A proline sits in a surface loop of the pyridoxal phosphate homeostasis protein from a Candidatus Woesearchaeota archaeon, and an 88-residue minibinder lays its third helix across that loop. All structures and binding outcomes here are computer predictions, not measurements.

Target sequence: MDIAQAARKIKEIVPKDITILAATKARAVAEIEKAINAGITDIGENYVQEAETKYPLLKGKARLHLIGHLQKNKAKLAVDLFDTIQTIGSLELATEVNRRAKNAGKVILVLIEINSGKEQNKDGIHPEEVLGLAKGIAAMPNLLLRGLMTMAPYSPDPENARPFFRKTKQLFDQLKSLNLPNTAIDTLSMGMSDTYRIAIEEGATMVRIGSGIFGERKII

Starting binder sequence: GFEEFMRELKRKAEAIRNLKLSYEAKRRKLLELFDESDKRLKRMADADPRVDEDIYATQRGYLEKLKEINLLRLENAHKREENRRENQ

Predicted complex (target, then binder):
């Protein structure tokens, strides 16, 4: 199945008001353009350095997301490359991204990444700290908080992700109910190739799909 | 001051979103409003010697943030309407 066919099939399965983000790690610009031409509006990279080689060629063709861990020393480059950073997990990182965005004269859209399983050595803020971080971000003039992101703990049974998606949705609804000024809480990014149907059932507004669109990564 | 300026800009942007116009026409009007407001913010900052580069940059950040909020609200409303039609 080619990339365009795969993208169209997923668009048929996923409700139209849910955004499909194509995860572009290890994919060439030509492959990414095929997905965009088939109607994918959002693309995401895990690594700032890989995105630097690809995403300047894709500006204006899709909305550009960072979906992987952001080190503070890469914040300047990330602000240059991406429209959205989905992986804010601390006030310290938010402060640095805001500073870099201000210096560049930009507003960067952000999601707070939640460690919904509270796993040690995993990215994301613990659920109980989310609302405090959100209030801090709302006060920053060059960040626009749009909602939350999570990667549920891995399980061989995709249904085991459901409780973590449900918990994340509950936090998202709490955040939305605060009506924080200068925010636009409209994005809940959760669910990947093996879990996106479950994530949609639990209230995702954005799903992140790699191999389901591009096929298996080439091993060379 | 800047607070009154932002309050009035919020009102104008909301009014545009509520017009009986196509999505594309409303989007164009929002972009025009925010472009004109950006120029006005610059003039306000230039006219007040107490407004340094940092204060101006902060206010410009809030202006751009308000612009993004209004464009997102317009887009989200449009997507919801399109989804509703397709599900009928």
């Amino acid at each position: 199945m080619d990339i365009a066919q795969a993208a169209r099939k997923i668009k048929e399965i996923v409700p139209k008001d849910i955004t499909i983000l194509a995860a572009t790690k290890a994919r060439a610009v030509a492959e990414i353009e095929k997905a965009i031409n088939a109607g994918i509006t959002d693309i995401g990279e895990n690594y700032v350095q890989e995105a630097e080689t690809k995403y300047p060629l894709l500006k204006g063709k899709a909305r550009l997301h960072l979906i992987g861990h952001l080190q503070k020393n890469k914040a300047k480059l990330a602000v240059d490359l991406f429209d959205t950073i989905q992986t804010i997990g601390s006030l310290e990182l938010a402060t640095e991204v805001n500073r870099r965005a201000k210096n560049a004269g930009k507003v960067i859209l952000v999601l707070i990444e939640i460690n919904s399983g509270k796993e040690q050595n995993k990215d994301g803020i613990h659920p109980e700290e989310v609302l405090g971080l959100a209030k801090g971000i709302a006060a920053m003039p060059n960040l626009l908080l749009r909602g939350l992101m999570t990667m549920a703990p891995y399980s061989p049974d995709p249904e085991n992700a459901r409780p973590f998606f449900r918990k994340t949705k509950q936090l998202f609804d709490q955040l939305k109910s605060l009506n924080l000024p200068n925010t636009a809480i409209d994005t809940l990014s959760m669910g990947m190739s093996d879990t996106y149907r479950i994530a949609i059932e639990e209230g995702a507004t954005m799903v992140r799909i790699g191999s389901g669109i591009f096929g298996e990564r080439k091993i060379i | 001051g800047f607070e009154e300026f932002m309050r009035e800009l919020k009102r104008k942007a909301e009014a545009i979103r509520n017009l009986k116009l196509s999505y594309e026409a409303k989007r164009r009007k929002l972009l025009e409003l925010f472009d004109e407001s950006d120029k006005r913010l610059k003039r306000m900052a230039d006219a007040d010697p107490r407004v340094d580069e940092d204060i101006y940059a902060t206010q410009r950040g809030y202006l751009e943030k308000l612009k993004e909020i209004n464009l997102l609200r317009l887009e989200n409303a449009h997507k919801r309407e399109e989804n509703r039609r397709e599900n009928q």

Each variant makes one substitution in the current lead, the best binder up to that point.

What happens with p.Lys65Leu? The binder's Lys65 hydrogen-bonds to the target backbone at Ala138, Met140, Leu143 and Asn182, and lies against Leu144 and the loop proline, Pro141. The variant scores far below the starting design. It cannot be placed reliably on the target, probably because leucine has no amino group to offer the backbone carbonyls.

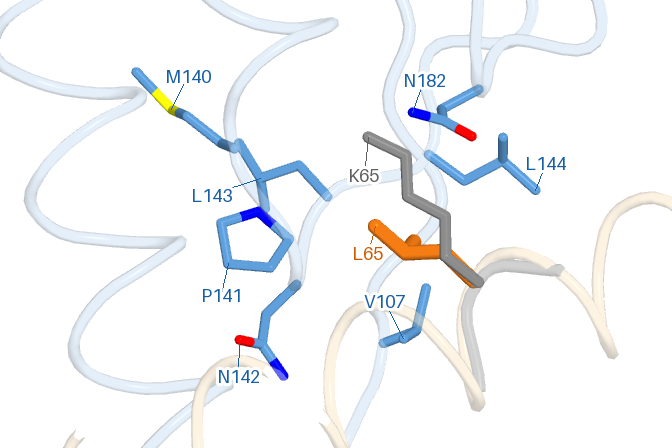
The p.Lys65Leu variant is laid onto the earlier pose, with the old side chain gray, the new one orange and target residues, including Met140, Leu143 and Asn182, blue. Dashes in these pictures mark polar contacts in a single prediction; some don't hold up in repeat predictions, and the text doesn't count them.

How does p.Glu68Asp fare? The binder's Glu68 only grazes the target's Val107 and Leu144. The substitution is predicted to be tolerated, with no gain, and is not kept. Aspartate grazes the same pair, suggesting that neither acid contributes much. Elsewhere, binder Glu75 loses its salt bridge to target Arg63, and binder Glu86 its packing against target Lys16.

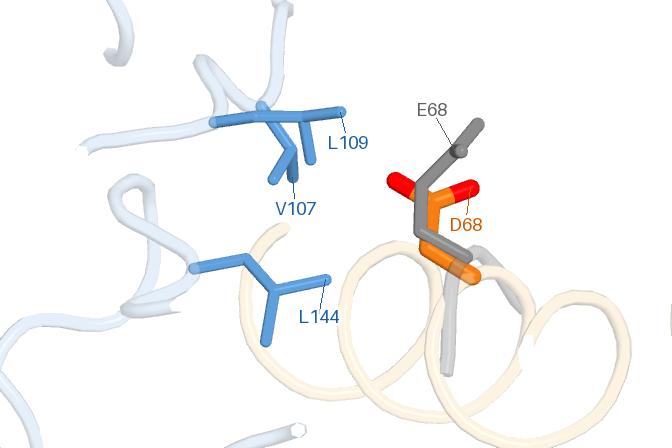
The p.Glu68Asp substitution is shown with target Val107, Leu109 and Leu144.

What does p.Glu32Lys do? Glu32, on the binder's second helix, makes no lasting contact with the target. The charge reversal is predicted to be severely damaging. No dependable binding pose emerges, and the contacts do not explain why, though altered electrostatics within the binder is one possibility.

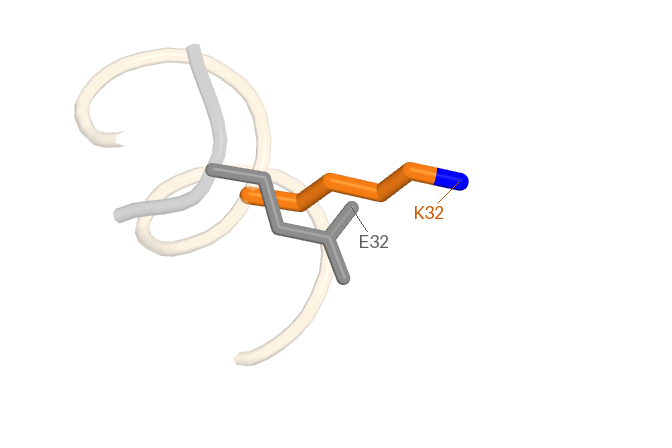
The p.Glu32Lys substitution is shown with no target residue near enough to draw.

What follows from p.Glu64Tyr? The binder's Glu64 rests against the target's Val107. This variant scores far above the current lead and replaces it. Tyrosine only brushes target Gly105 and Val107, so the contacts alone do not account for the gain. An uncharged ring may suit the nonpolar valine better than a carboxylate does.

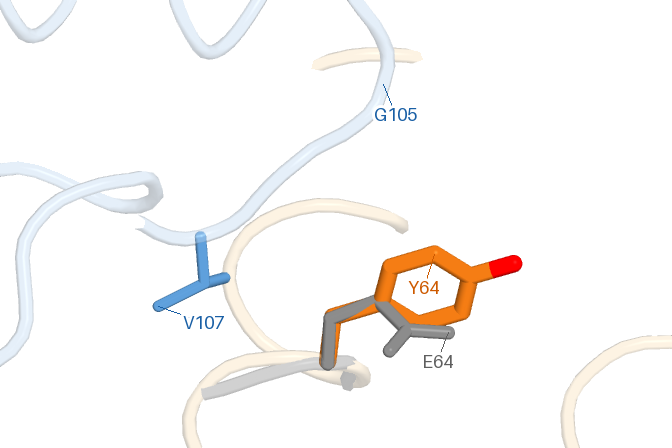
The p.Glu64Tyr substitution appears beside target Gly105 and Val107.

How does p.Leu72Phe compare? The binder's Leu72 leans on the target's Arg146. The variant scores below the current lead and is set aside. Phenylalanine keeps that contact and adds target Arg63, Leu109 and Leu144, but the ring may be too bulky to sit comfortably. Touching more residues need not mean fitting better.

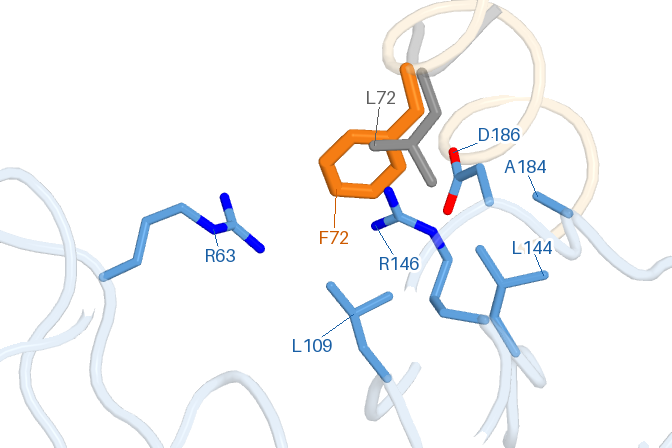
Target Arg63, Leu109, Leu144 and Arg146 are drawn around p.Leu72Phe.

What about p.Asn83Lys? In the current lead, Asn83 scarcely reaches the target's Lys16 and Asp17. The variant scores about level, so asparagine stays. Lysine lies against Asp17 and forms a salt bridge with it, but competition from water may leave such a peripheral charge pair worth little.

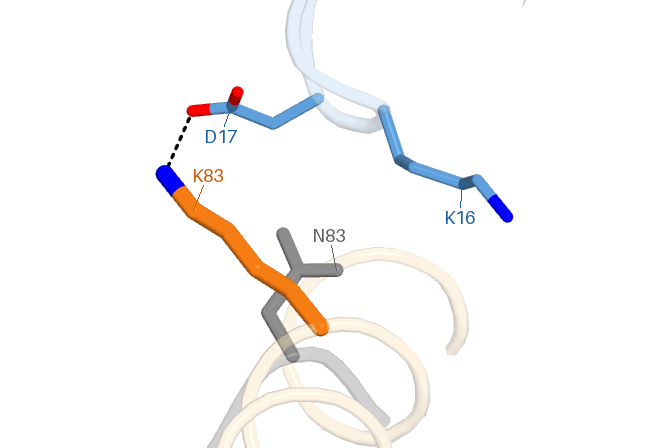
The p.Asn83Lys substitution is shown with target Lys16 and Asp17.

What is the effect of p.Leu72Ile? The binder's Leu72 still packs against target Arg146. The substitution is predicted to be advantageous and is carried forward. Isoleucine retains Arg146 and also meets target Ala184. Since it matches leucine in size, and the larger phenylalanine scores below both, branching close to the backbone probably gives a better fit.

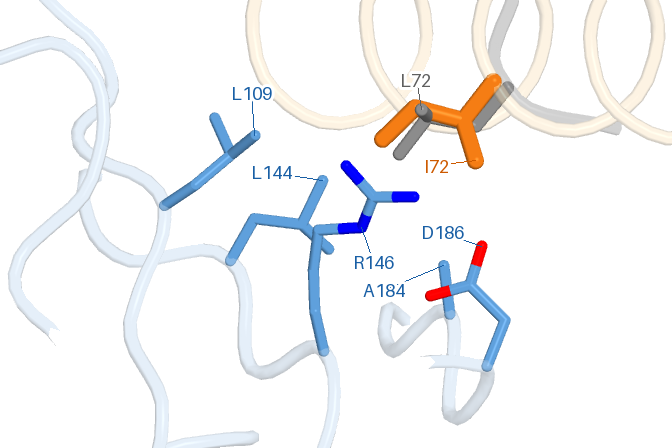
The p.Leu72Ile substitution appears among target Leu144, Arg146, Ala184 and Asp186.

Where does p.Asp54Tyr rank? The binder's Asp54 forms a salt bridge with Lys102, on a target helix. The variant scores below the current lead and is dropped. Tyrosine makes only glancing contact with the lysine, so the missing charge pair is the likely cost.

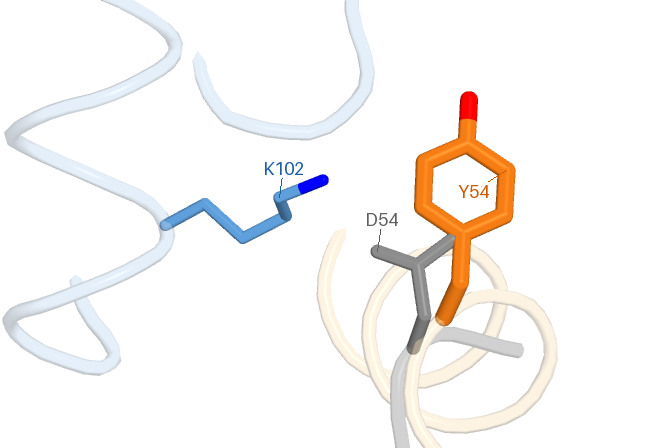
Target Lys102 is drawn beside p.Asp54Tyr.

What comes of p.Lys65His? The binder's Lys65 donates hydrogen bonds to the target backbone around Pro141 and at Asn182. Histidine is predicted to be highly damaging, and lysine remains. As with leucine, no trustworthy pose is found. Histidine can donate hydrogen bonds, but it is shorter and mostly neutral, which suggests that the site needs lysine's reach and charge.

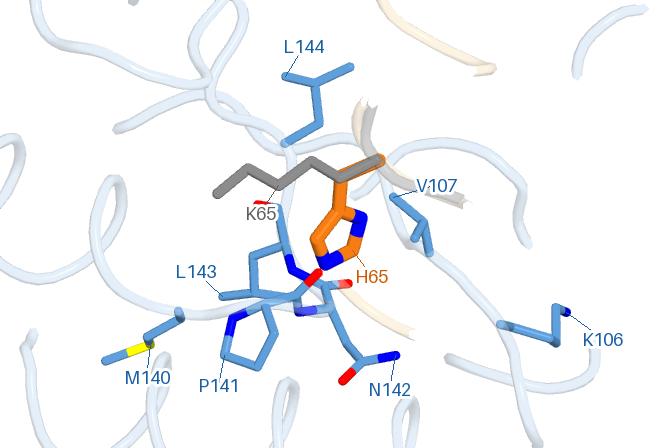
The p.Lys65His variant is laid onto the earlier pose near target Met140, Pro141, Asn142 and Leu143.

How does p.Tyr64Asp turn out? In the current lead, Tyr64 sits against target Val107. The substitution is predicted to be damaging and is not adopted. Aspartate just skims target Gly105 and Val107. Both acids rank below tyrosine, consistent with negative charge being poorly suited to this patch.

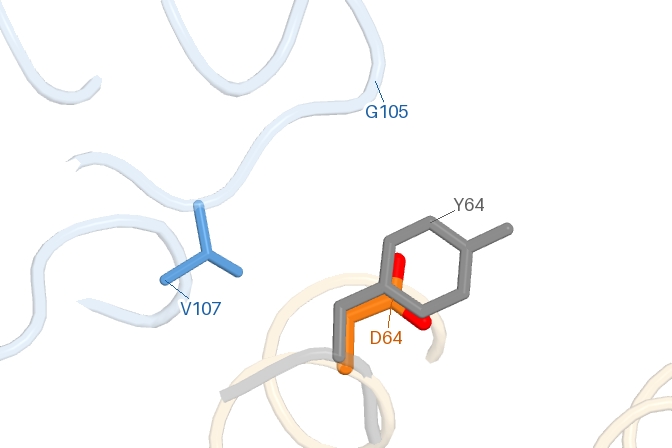
The p.Tyr64Asp substitution is shown with target Gly105 and Val107.

What happens with p.Glu86Asp? Glu86, near the binder's C-terminus, packs against target Lys16 and forms a salt bridge with it. The shorter acid is predicted to be tolerated, leaving the current lead unchanged. Aspartate preserves both interactions, perhaps because the flexible lysine adjusts to the difference in length.

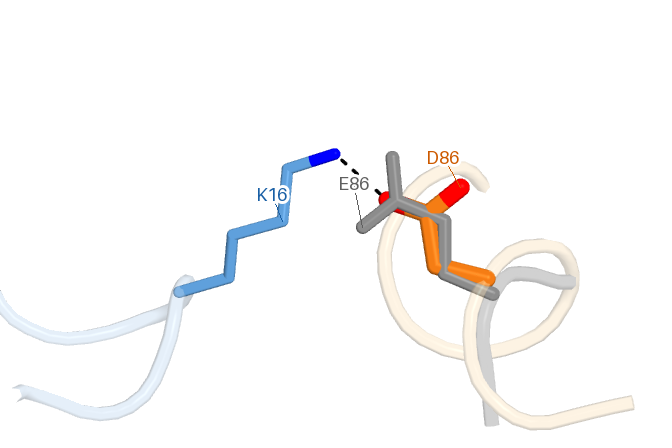
Target Lys16 is drawn next to p.Glu86Asp.

What does p.Gly61Phe do? The binder's Gly61 makes faint contact with target Val107, Pro141 and Asn142. The variant scores below the current lead, so glycine stays. The ring meets target Gly105 and Asn142, and binder Tyr62, Lys65 and Ile69 pick up contacts. However, binder Ala57 and Thr58 lose their hold on target Lys102, and Lys65 loses its hydrogen bond to target Ala138. The added bulk seems to shift the helix.

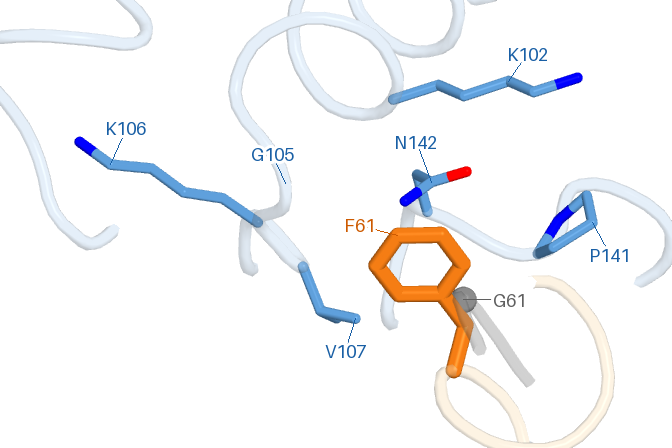
The p.Gly61Phe substitution appears with target Lys102, Gly105, Val107, Pro141 and Asn142.

How does p.Tyr64Phe fare? The binder's Tyr64 contacts target Val107, and this substitution removes only its hydroxyl. The variant scores on a par with the current lead, which keeps tyrosine. Phenylalanine settles against target Gly105, while binder Glu68 now meets Val107. The hydroxyl appears dispensable, although these variants cannot separate the value of a ring from that of removing an acid.

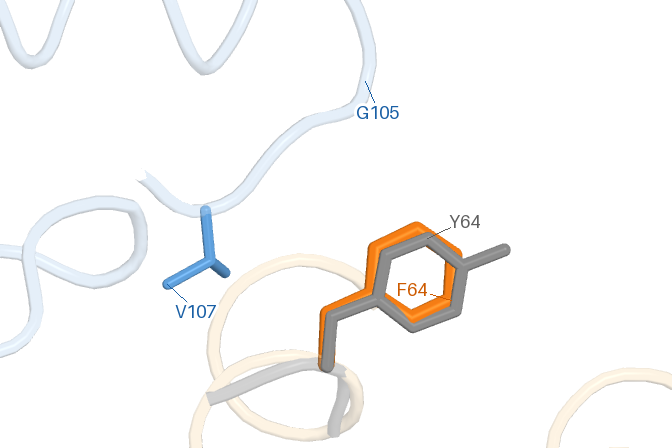
Target Gly105 and Val107 are drawn with p.Tyr64Phe.

What about p.Glu68Met? The binder's Glu68 lies at the fringe of target Val107 and Leu144. Methionine is predicted to be tolerated, without benefit, and is not retained. It packs against target Val107 and Leu109, yet glutamate, aspartate and methionine perform alike, so this position probably contributes little.

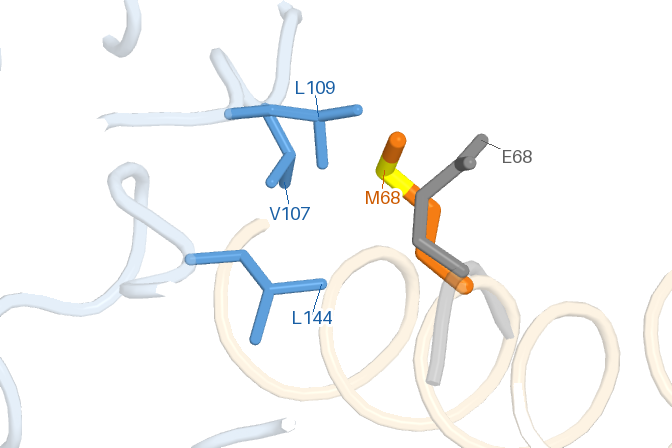
The p.Glu68Met substitution is shown near target Val107, Leu109 and Leu144.

What follows from p.Tyr62Trp? The binder's Tyr62 hydrogen-bonds to the backbone of target Ala139 and rests on Pro141. The variant scores above the current lead and takes its place. Tryptophan gives up the hydrogen bond but spreads over target Ala139, Met140, Pro141 and Asn182. Its broader ring likely covers enough of this surface to outweigh the loss.

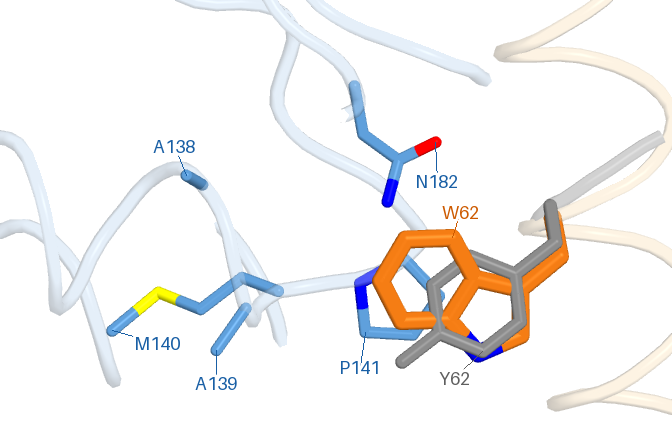
The p.Tyr62Trp substitution appears with target Ala139, Met140, Pro141 and Asn182.

Which design is best overall? It combines p.Glu64Tyr, p.Leu72Ile and p.Tyr62Trp, scores far above the start, and has a confidently predicted interface.

Final binder sequence: GFEEFMRELKRKAEAIRNLKLSYEAKRRKLLELFDESDKRLKRMADADPRVDEDIYATQRGWLYKLKEINLIRLENAHKREENRRENQ

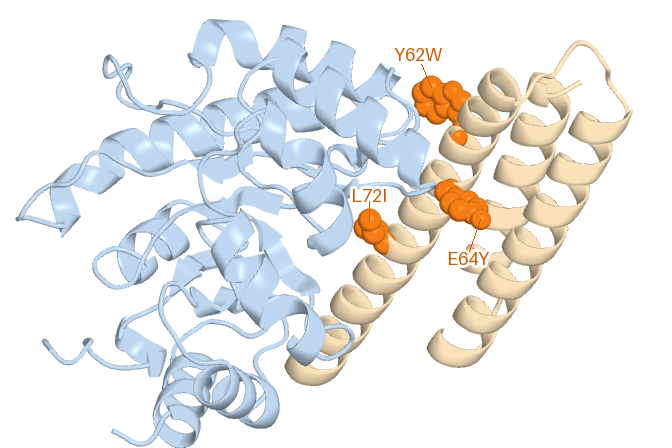
The whole final complex shows the target in pale blue, the binder in pale orange and the side chains that differ from the start as orange spheres.

What does this target want from a binder? The predictions favor a helix anchored by Lys65, whose long, charged side chain reaches the target backbone around Pro141. Around that anchor, they favor a broad aromatic at binder position 62, an uncharged ring at 64, a compact branched side chain at 72, and aspartate at 54 to pair with target Lys102. Binder Ala57, Thr58, Ile69 and Asn76 also make contacts, but their importance is untested. Positions 68, 83 and 86 accept the alternatives tried without gain.

The predictions disfavor replacing Lys65, placing an acid at 64, trading away the charge at 54, or putting a bulky ring at 61 or 72. They also argue against lysine at 32, even though that position lies away from the interface.